# Shaping an antibody Fv against archaeal Gar1

This site on Gar1, an archaeal H/ACA RNA-protein complex protein, mixes greasy side chains with charged ones and exposed backbone. A binder must cover the first while offering polar partners to the rest.

Target: MLLFKSMGLLGKVLHLSKSGNIIVSSSKIRKLPRTGAKTFDSDRNTVGKISEVFGPVSSPYISVKPVKKDNDTLLGKMVYV

Starting Fv: VH: QVQLQHSGGGLEQPGGSLRISCAASGFNFDDYASSWVRQAPGKGLQWVSTIYPDPEDLHYADSVRGRFTVSRDTSKNMVYLQMNSLRVEDTALYYCVKSRDTRQFWGQGTLVTVSS VL: DIQMTQSPATLSVSPGETVTLSCRASQSIGNFLAWYRHKAGQAPMILVSGASNRHSGAPARFSGSGYGTEFTLTITSLQSEDFAVYYCLQYYTFSTTFGQGTKVEVK

This is the structural model for those sequences.
């Protein structure tokens, strides 16, 4: 149990895809996230679910299918699982 | 064995700036979260800020956001709180806290006084 | 922000008594709740995290319970070092918040 942290860092939002998915540059993580896992912002609002993990094994990119359409405010912000 | 040493407290005027520091020894703290918690005279505990092992994973209380900056120098095992645009309400004893899993270490605090 | 409300504000009791302190969250926080004891002149000490998990440095007379919005800390057989202020803390969000505290004082 981790004090002062109830969610794990996924990474930083880089951009939105053409389909509107949120593309996250993963941080240094020990376990690859599972497709379908829920993702959150720092206030624990649901951002979406992981739809794809791709790119380098040591620092993958993560595609998140969002629950909302307008996600421009997430650019540059951290996402959590 | 584990020690958290505070420095940099003191007296400032409203609108001024001050940097307080927390030096850690006795452990490798690279995987620890570092938090600042303060207590104003006659008041309860208030969380101020946390920096996690990823240095971009930073969080601030609304009352200090935009005025305070938490940072870390891992080579010196130091955590800093840069306090700008100080207000009388920022007067408090400031604690440095190191947390990982179920382990938590507290410093003894440094006093910051903001008055005209 | 999630508001944490502690009750009572002050509790006057004798050594050896059993007391129960309450903490209420303004929204569900699951079990992401910690309890602290803060004696004058010392740094705060964590007693419980995860609502009910006693920390190894905390005496066995402390026990936490609760889930969601309602939480309690029970102290059996109060000792002299237990006359202090107690805080709950939610860490469900990164904007973590303390309750306002309950002062436990000698009768």

All structures and binding outcomes here are a model's informed guesses, not measurements. Numbering runs sequentially along each chain. Binder residues carry VH or VL; all others belong to Gar1. Each candidate is built from and compared with the template, the best design so far.

## VH P53D with VL A34V, F94L and T96S

Would these mutations hurt how the binder sticks?

Prediction: No, they should help, and this becomes the template.

In CDR-L1, VL V34 reaches F4, which alanine does not. In CDR-L3, VL L94 keeps phenylalanine's contacts with K5, M7, S42 and Y80 and adds a backbone hydrogen bond to S42. Either could contribute. VH 53 and VL 96 make no steady contact, and VH D57 leaves L9.

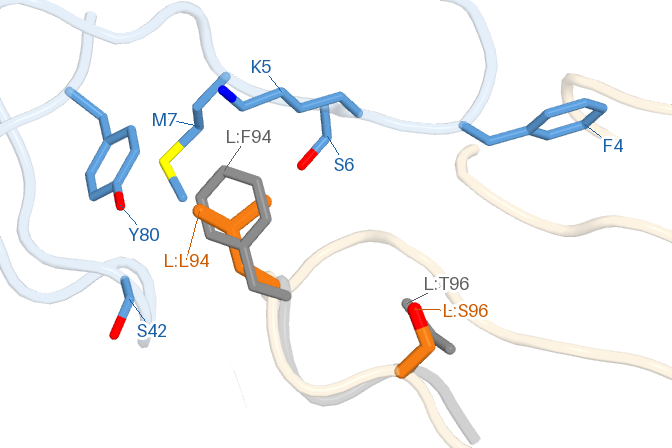
VL F94L and T96S near F4, M7, S42 and Y80, with old side chains gray, new ones orange and target residues blue. Dashes in these pictures mark polar contacts in a single prediction; some don't hold up in repeat predictions, and the text doesn't count them.

## VL V34F, Y91P and S95Q

If we swap these in, does the binder hold on differently?

Prediction: Yes, it loses much of its hold, with no reliable pose.

In the template, VL V34 and Y91 both touch F4, while VL S95 grazes D43. Phenylalanine may crowd F4, and proline may distort the backbone through which VL 91 hydrogen-bonds to S6.

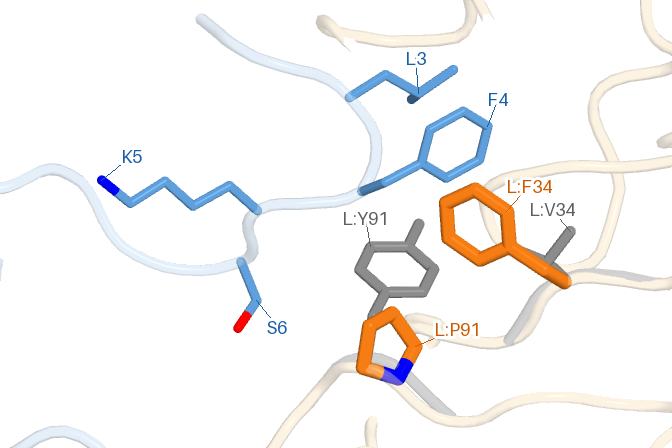
VL Y91P and V34F laid onto the template's pose, near F4 and S6.

## VH T50D and V97I with VL S49L

Do these mutations improve affinity?

Prediction: No, affinity is about steady, and the template stays.

Framework residue VL 49 trades F4 for L3, while VH Q104 picks up F4. Neither mutated VH position makes steady contact. Hydrophobic packing seems rearranged without net benefit.

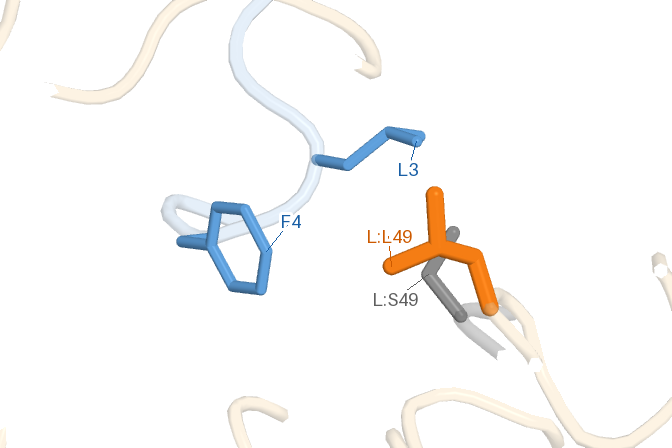
VL S49L beside L3 and F4.

## VH Y52W with VL F32L and S95D

Should I worry that these might wreck binding?

Prediction: Binding does worsen, so the template stays.

VH W52 keeps K5 and adds L2. However, VL L32 only brushes S6, where phenylalanine rests against it, and VL D95 puts negative charge near D43. Looser packing and repulsion are plausible costs.

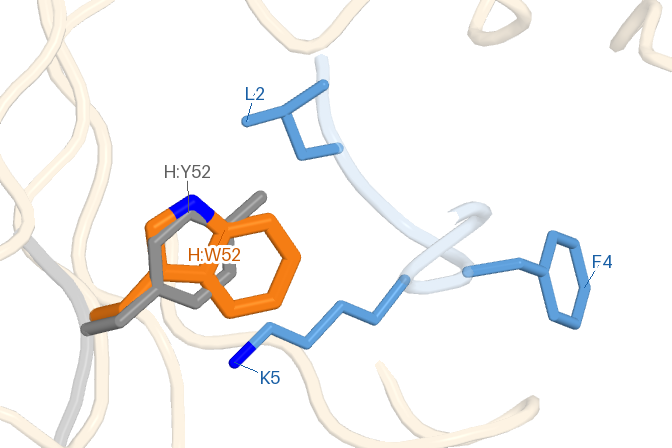
VH Y52W beside L2, F4 and K5.

## VH D31N and Y52V with VL Y92K

Would this set weaken the binder's grip?

Prediction: Yes, severely; no convincing complex emerges.

VL Y92 lies against R44 and hydrogen-bonds through its backbone to S6 and R44. Lysine there could repel the arginine. VH Y52 touches K5 in the template, while VH D31 has no steady partner; their shares are unknown.

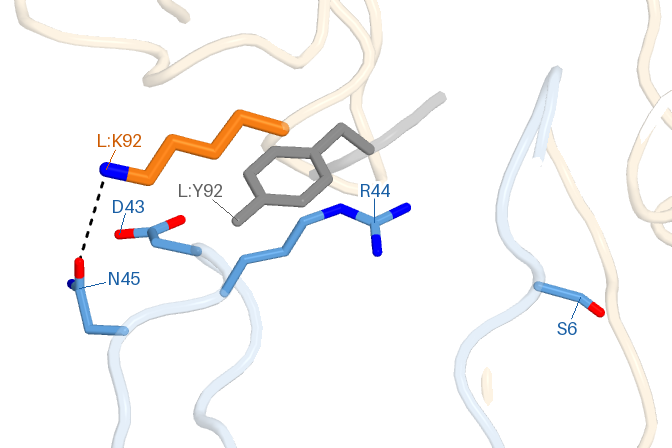
VL Y92K near S6, D43 and R44.

## VH D31Y, D54E and D101M

With these swapped in, does the hold change?

Prediction: Yes, it weakens greatly, and the pose is uncertain.

In the template, VH D54 touches L9, and VH D101, in CDR-H3, skims M1 through F4. Longer side chains might not fit, but these modest contacts do not explain so large a loss.

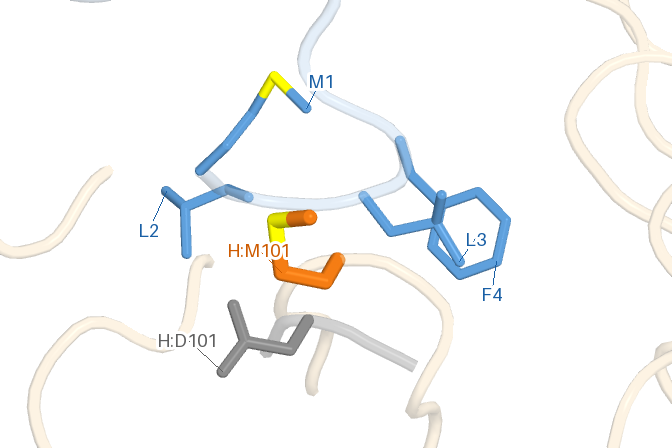
VH D101M laid onto the template's pose, beside M1 through F4.

## VH D101N with VL S49D and Y92L

Could you tell me whether these raise affinity?

Prediction: No, affinity drops sharply, leaving no trustworthy pose.

VL D49 would put charge where serine touches the greasy F4, and VL L92 removes the ring beside R44. VH N101 keeps aspartate's shape without its charge. Any of these could matter.

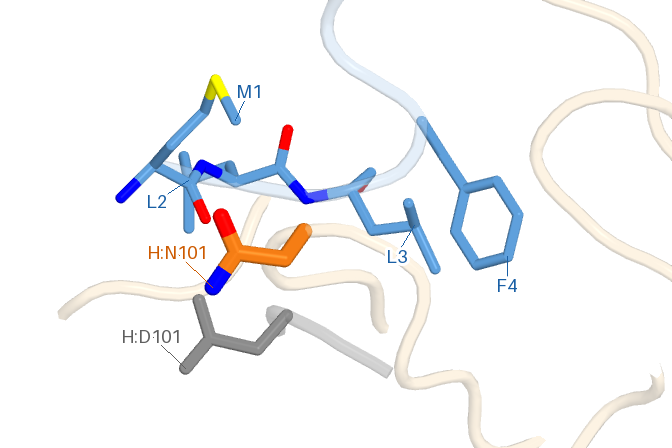
VH D101N laid onto the template's pose, beside M1 through F4.

## VH D54P with VL S49T and Y91M

Is there reason to fear for binding here?

Prediction: No, binding seems much the same, and the template stays.

VL M91 preserves the F4 packing and backbone bond to S6, so a ring appears dispensable. VH P54 still touches L9, and VL T49 shifts from F4 to L3. VH E56 loses its K12 salt bridge, perhaps offset by new contacts: VH D53 with K28, VH D57 with L9, and a backbone bond from VH D101 to L3.

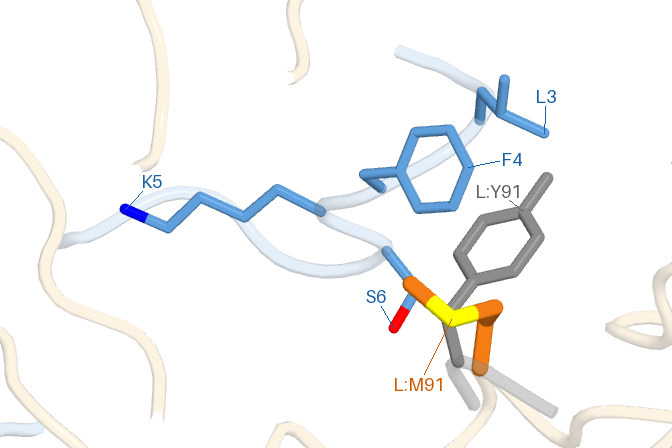
VL Y91M beside F4 and S6.

## VL V34I, S49N and L94N

Would these mutations hurt binding?

Prediction: Yes, badly; the binder finds no dependable placement.

VL V34 and S49 both touch F4 in the template, where larger replacements may fit poorly. VL N94 puts a polar amide where leucine meets M7 and Y80, probably sacrificing hydrophobic packing.

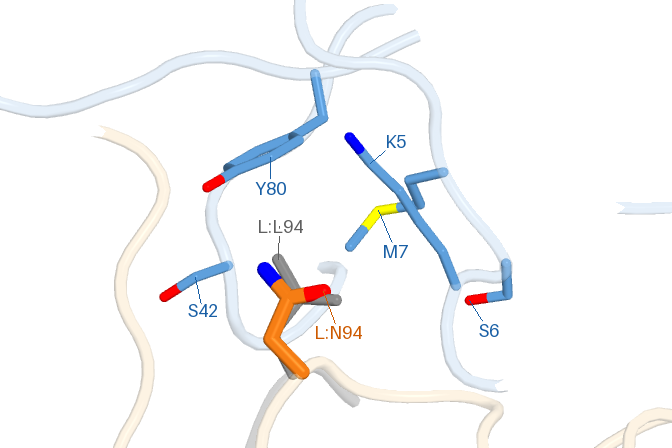
VL L94N near M7, S42 and Y80.

## VH E56D with VL F32A and Y92F

Does this variant hold Gar1 any differently?

Prediction: Yes, it holds less well, so the template stays.

VH D56 retains the K12 salt bridge, VL F92 keeps tyrosine's contacts, and VH D57 regains L9. The visible loss is at VL 32, where alanine cannot reach S6. As with leucine there, removing the ring is a likely cost, though not isolated.

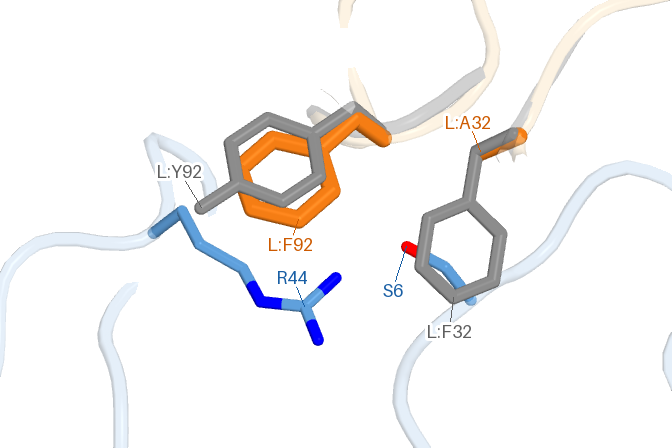
VL Y92F and F32A near S6 and R44.

## VH Y52D and D101Y with VL V34L

Might this combination improve affinity?

Prediction: No, affinity falls steeply, with no credible pose.

VH D52 replaces the ring against K5, adding acid to an already acidic CDR-H2. VH Y101 and VL L34 add bulk near F4. Crowding is plausible, and both positions also change in earlier candidates that lose their pose.

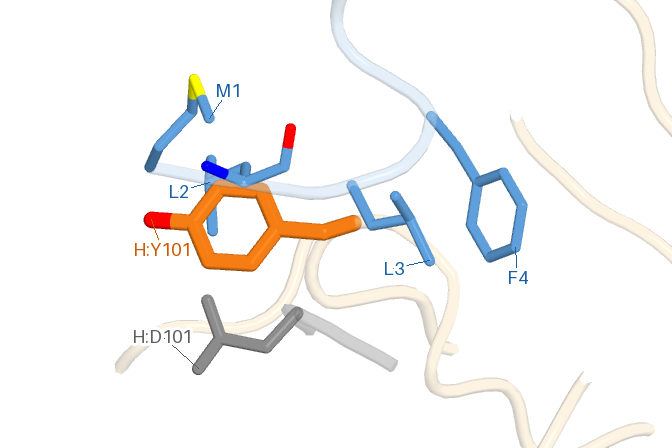
VH D101Y laid onto the template's pose, beside M1 through F4.

## VH D53E, E56D and D57H with VL T93V

Should I be worried about these mutations?

Prediction: Yes, binding worsens, and the template stays.

The K5 salt bridge passes from VH D57 to VH E53. VH H57 keeps the Y80 hydrogen bond and adds L9 and M78, and VL V93 still touches D43. But VH 56 loses K12, VH D54 loses L9, and VL L94 loses M7. Together these losses may outweigh the gains.

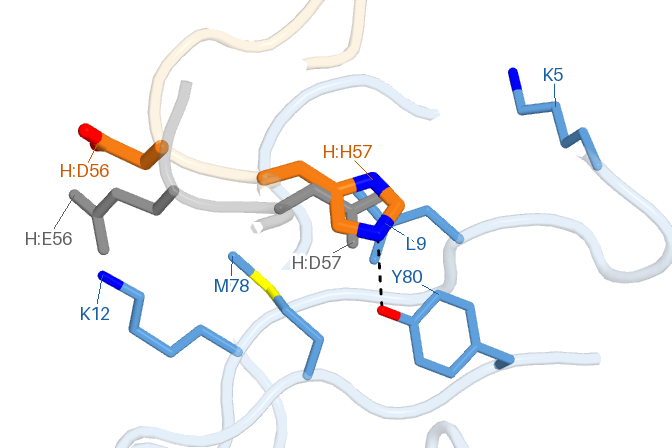
VH D57H and E56D near K5, L9, K12, M78 and Y80.

## VH D101E with VL V34H, Y91F and L94Y

Would these loosen the binder's attachment?

Prediction: Yes, greatly; the pose becomes unreliable.

VL H34 brings a polar ring toward F4, and VH E101 lengthens a side chain nearby. VL Y94 may suit the M7 and Y80 patch poorly, although phenylalanine fits there initially. VL F91 only sheds a hydroxyl and seems less suspect, since methionine is tolerated.

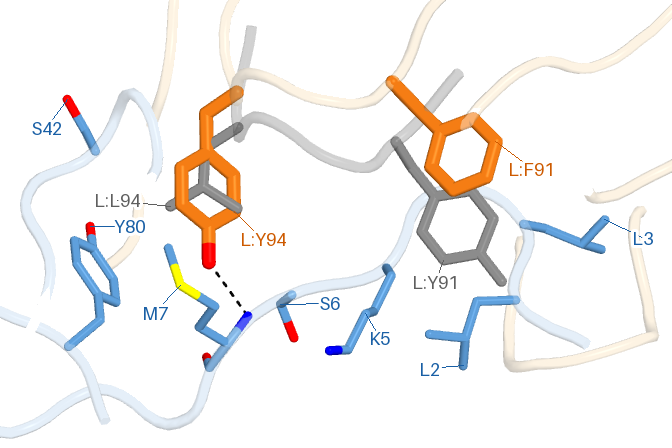
VL L94Y and Y91F near S6, M7, S42 and Y80.

## VH S34L and T50D with VL G30D

If we bring these in, is the hold any different?

Prediction: Yes, it holds on better, and this becomes the template.

The mutated positions start without steady contacts. Now VH L34 grazes L2, VH D50 grazes M1 and L2, and VL D30 stays clear. Meanwhile VH S35 meets L2, and VH V37 and W47 meet M1, suggesting better burial of Gar1's N-terminus. VH T50D also appears in an earlier neutral candidate, so context may matter.

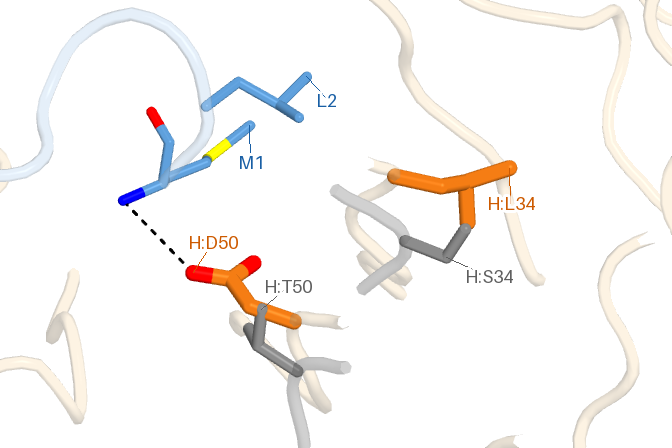
VH T50D and S34L beside M1 and L2.

## VH N28T and Y52G with VL S49L

Can you tell me whether these improve affinity?

Prediction: Yes, affinity improves, and the mutations carry forward.

VH G52 gives up K5 and just brushes L2. VH D50 now touches M1 and hydrogen-bonds to L2's backbone, while VH S35 moves from L2 to L3. VH V37 loses M1, and VH E56 loses M78. VL L49 keeps F4, and VH 28 remains uninvolved. Glycine may let the N-terminus settle, though valine and aspartate at VH 52 accompany losses on the earlier template, so smallness alone is no rule.

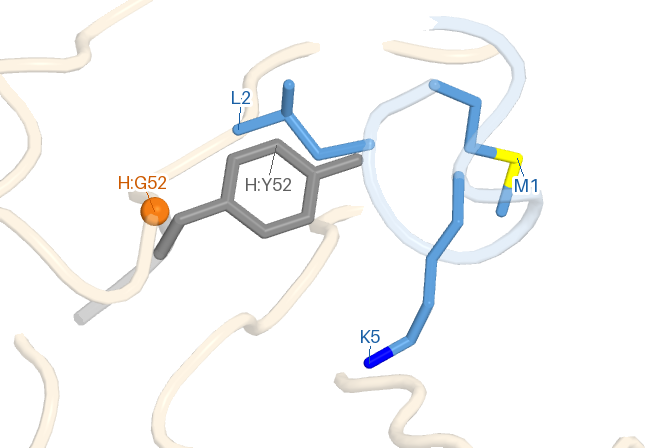
VH Y52G near M1, L2 and K5.

## The resulting design

This last template is the best overall, predicted to bind far better than the start, with a confidently modelled interface.

Final Fv: VH: QVQLQHSGGGLEQPGGSLRISCAASGFTFDDYALSWVRQAPGKGLQWVSDIGDDPEDLHYADSVRGRFTVSRDTSKNMVYLQMNSLRVEDTALYYCVKSRDTRQFWGQGTLVTVSS VL: DIQMTQSPATLSVSPGETVTLSCRASQSIDNFLVWYRHKAGQAPMILVLGASNRHSGAPARFSGSGYGTEFTLTITSLQSEDFAVYYCLQYYTLSSTFGQGTKVEVK

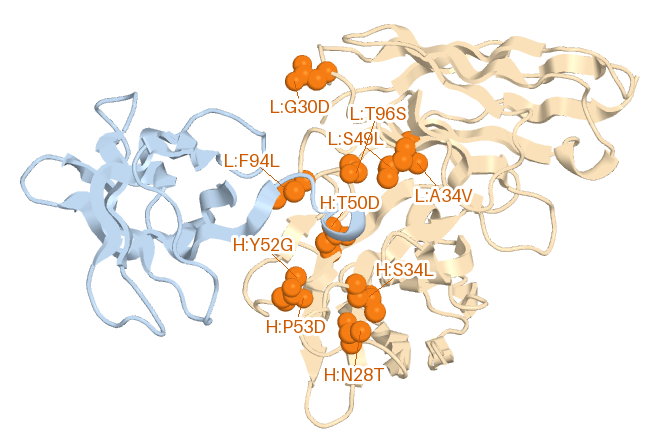
The final complex, with Gar1 pale blue, the binder pale orange and side chains that differ from the start as orange spheres.

## What Gar1 wants from a binder

The predictions favor enclosing M1 through F4 between the chains. F4 takes mostly hydrophobic neighbors: VL V34, Y36, L49, L89 and Y91, where methionine also serves. VH S35, W47, D50 and VL S96 surround M1, with the last two hydrogen-bonding to target backbone, and VH G52 leaves room nearby.

They also favor rings at VL 32 and 92 around S6 and R44, and leucine at VL 94 against L2, M7 and Y80. In CDR-H2, acidic VH D53 and E56 pair with K28 and K12, while VH D57 and H59 hydrogen-bond to Y80.

Mutations always come in groups, so the cautions are inferences: avoid enlarging VL V34, replacing VH D101, disturbing the CDR-L3 backbone, adding charge beside F4, or placing like charges near D43 and R44.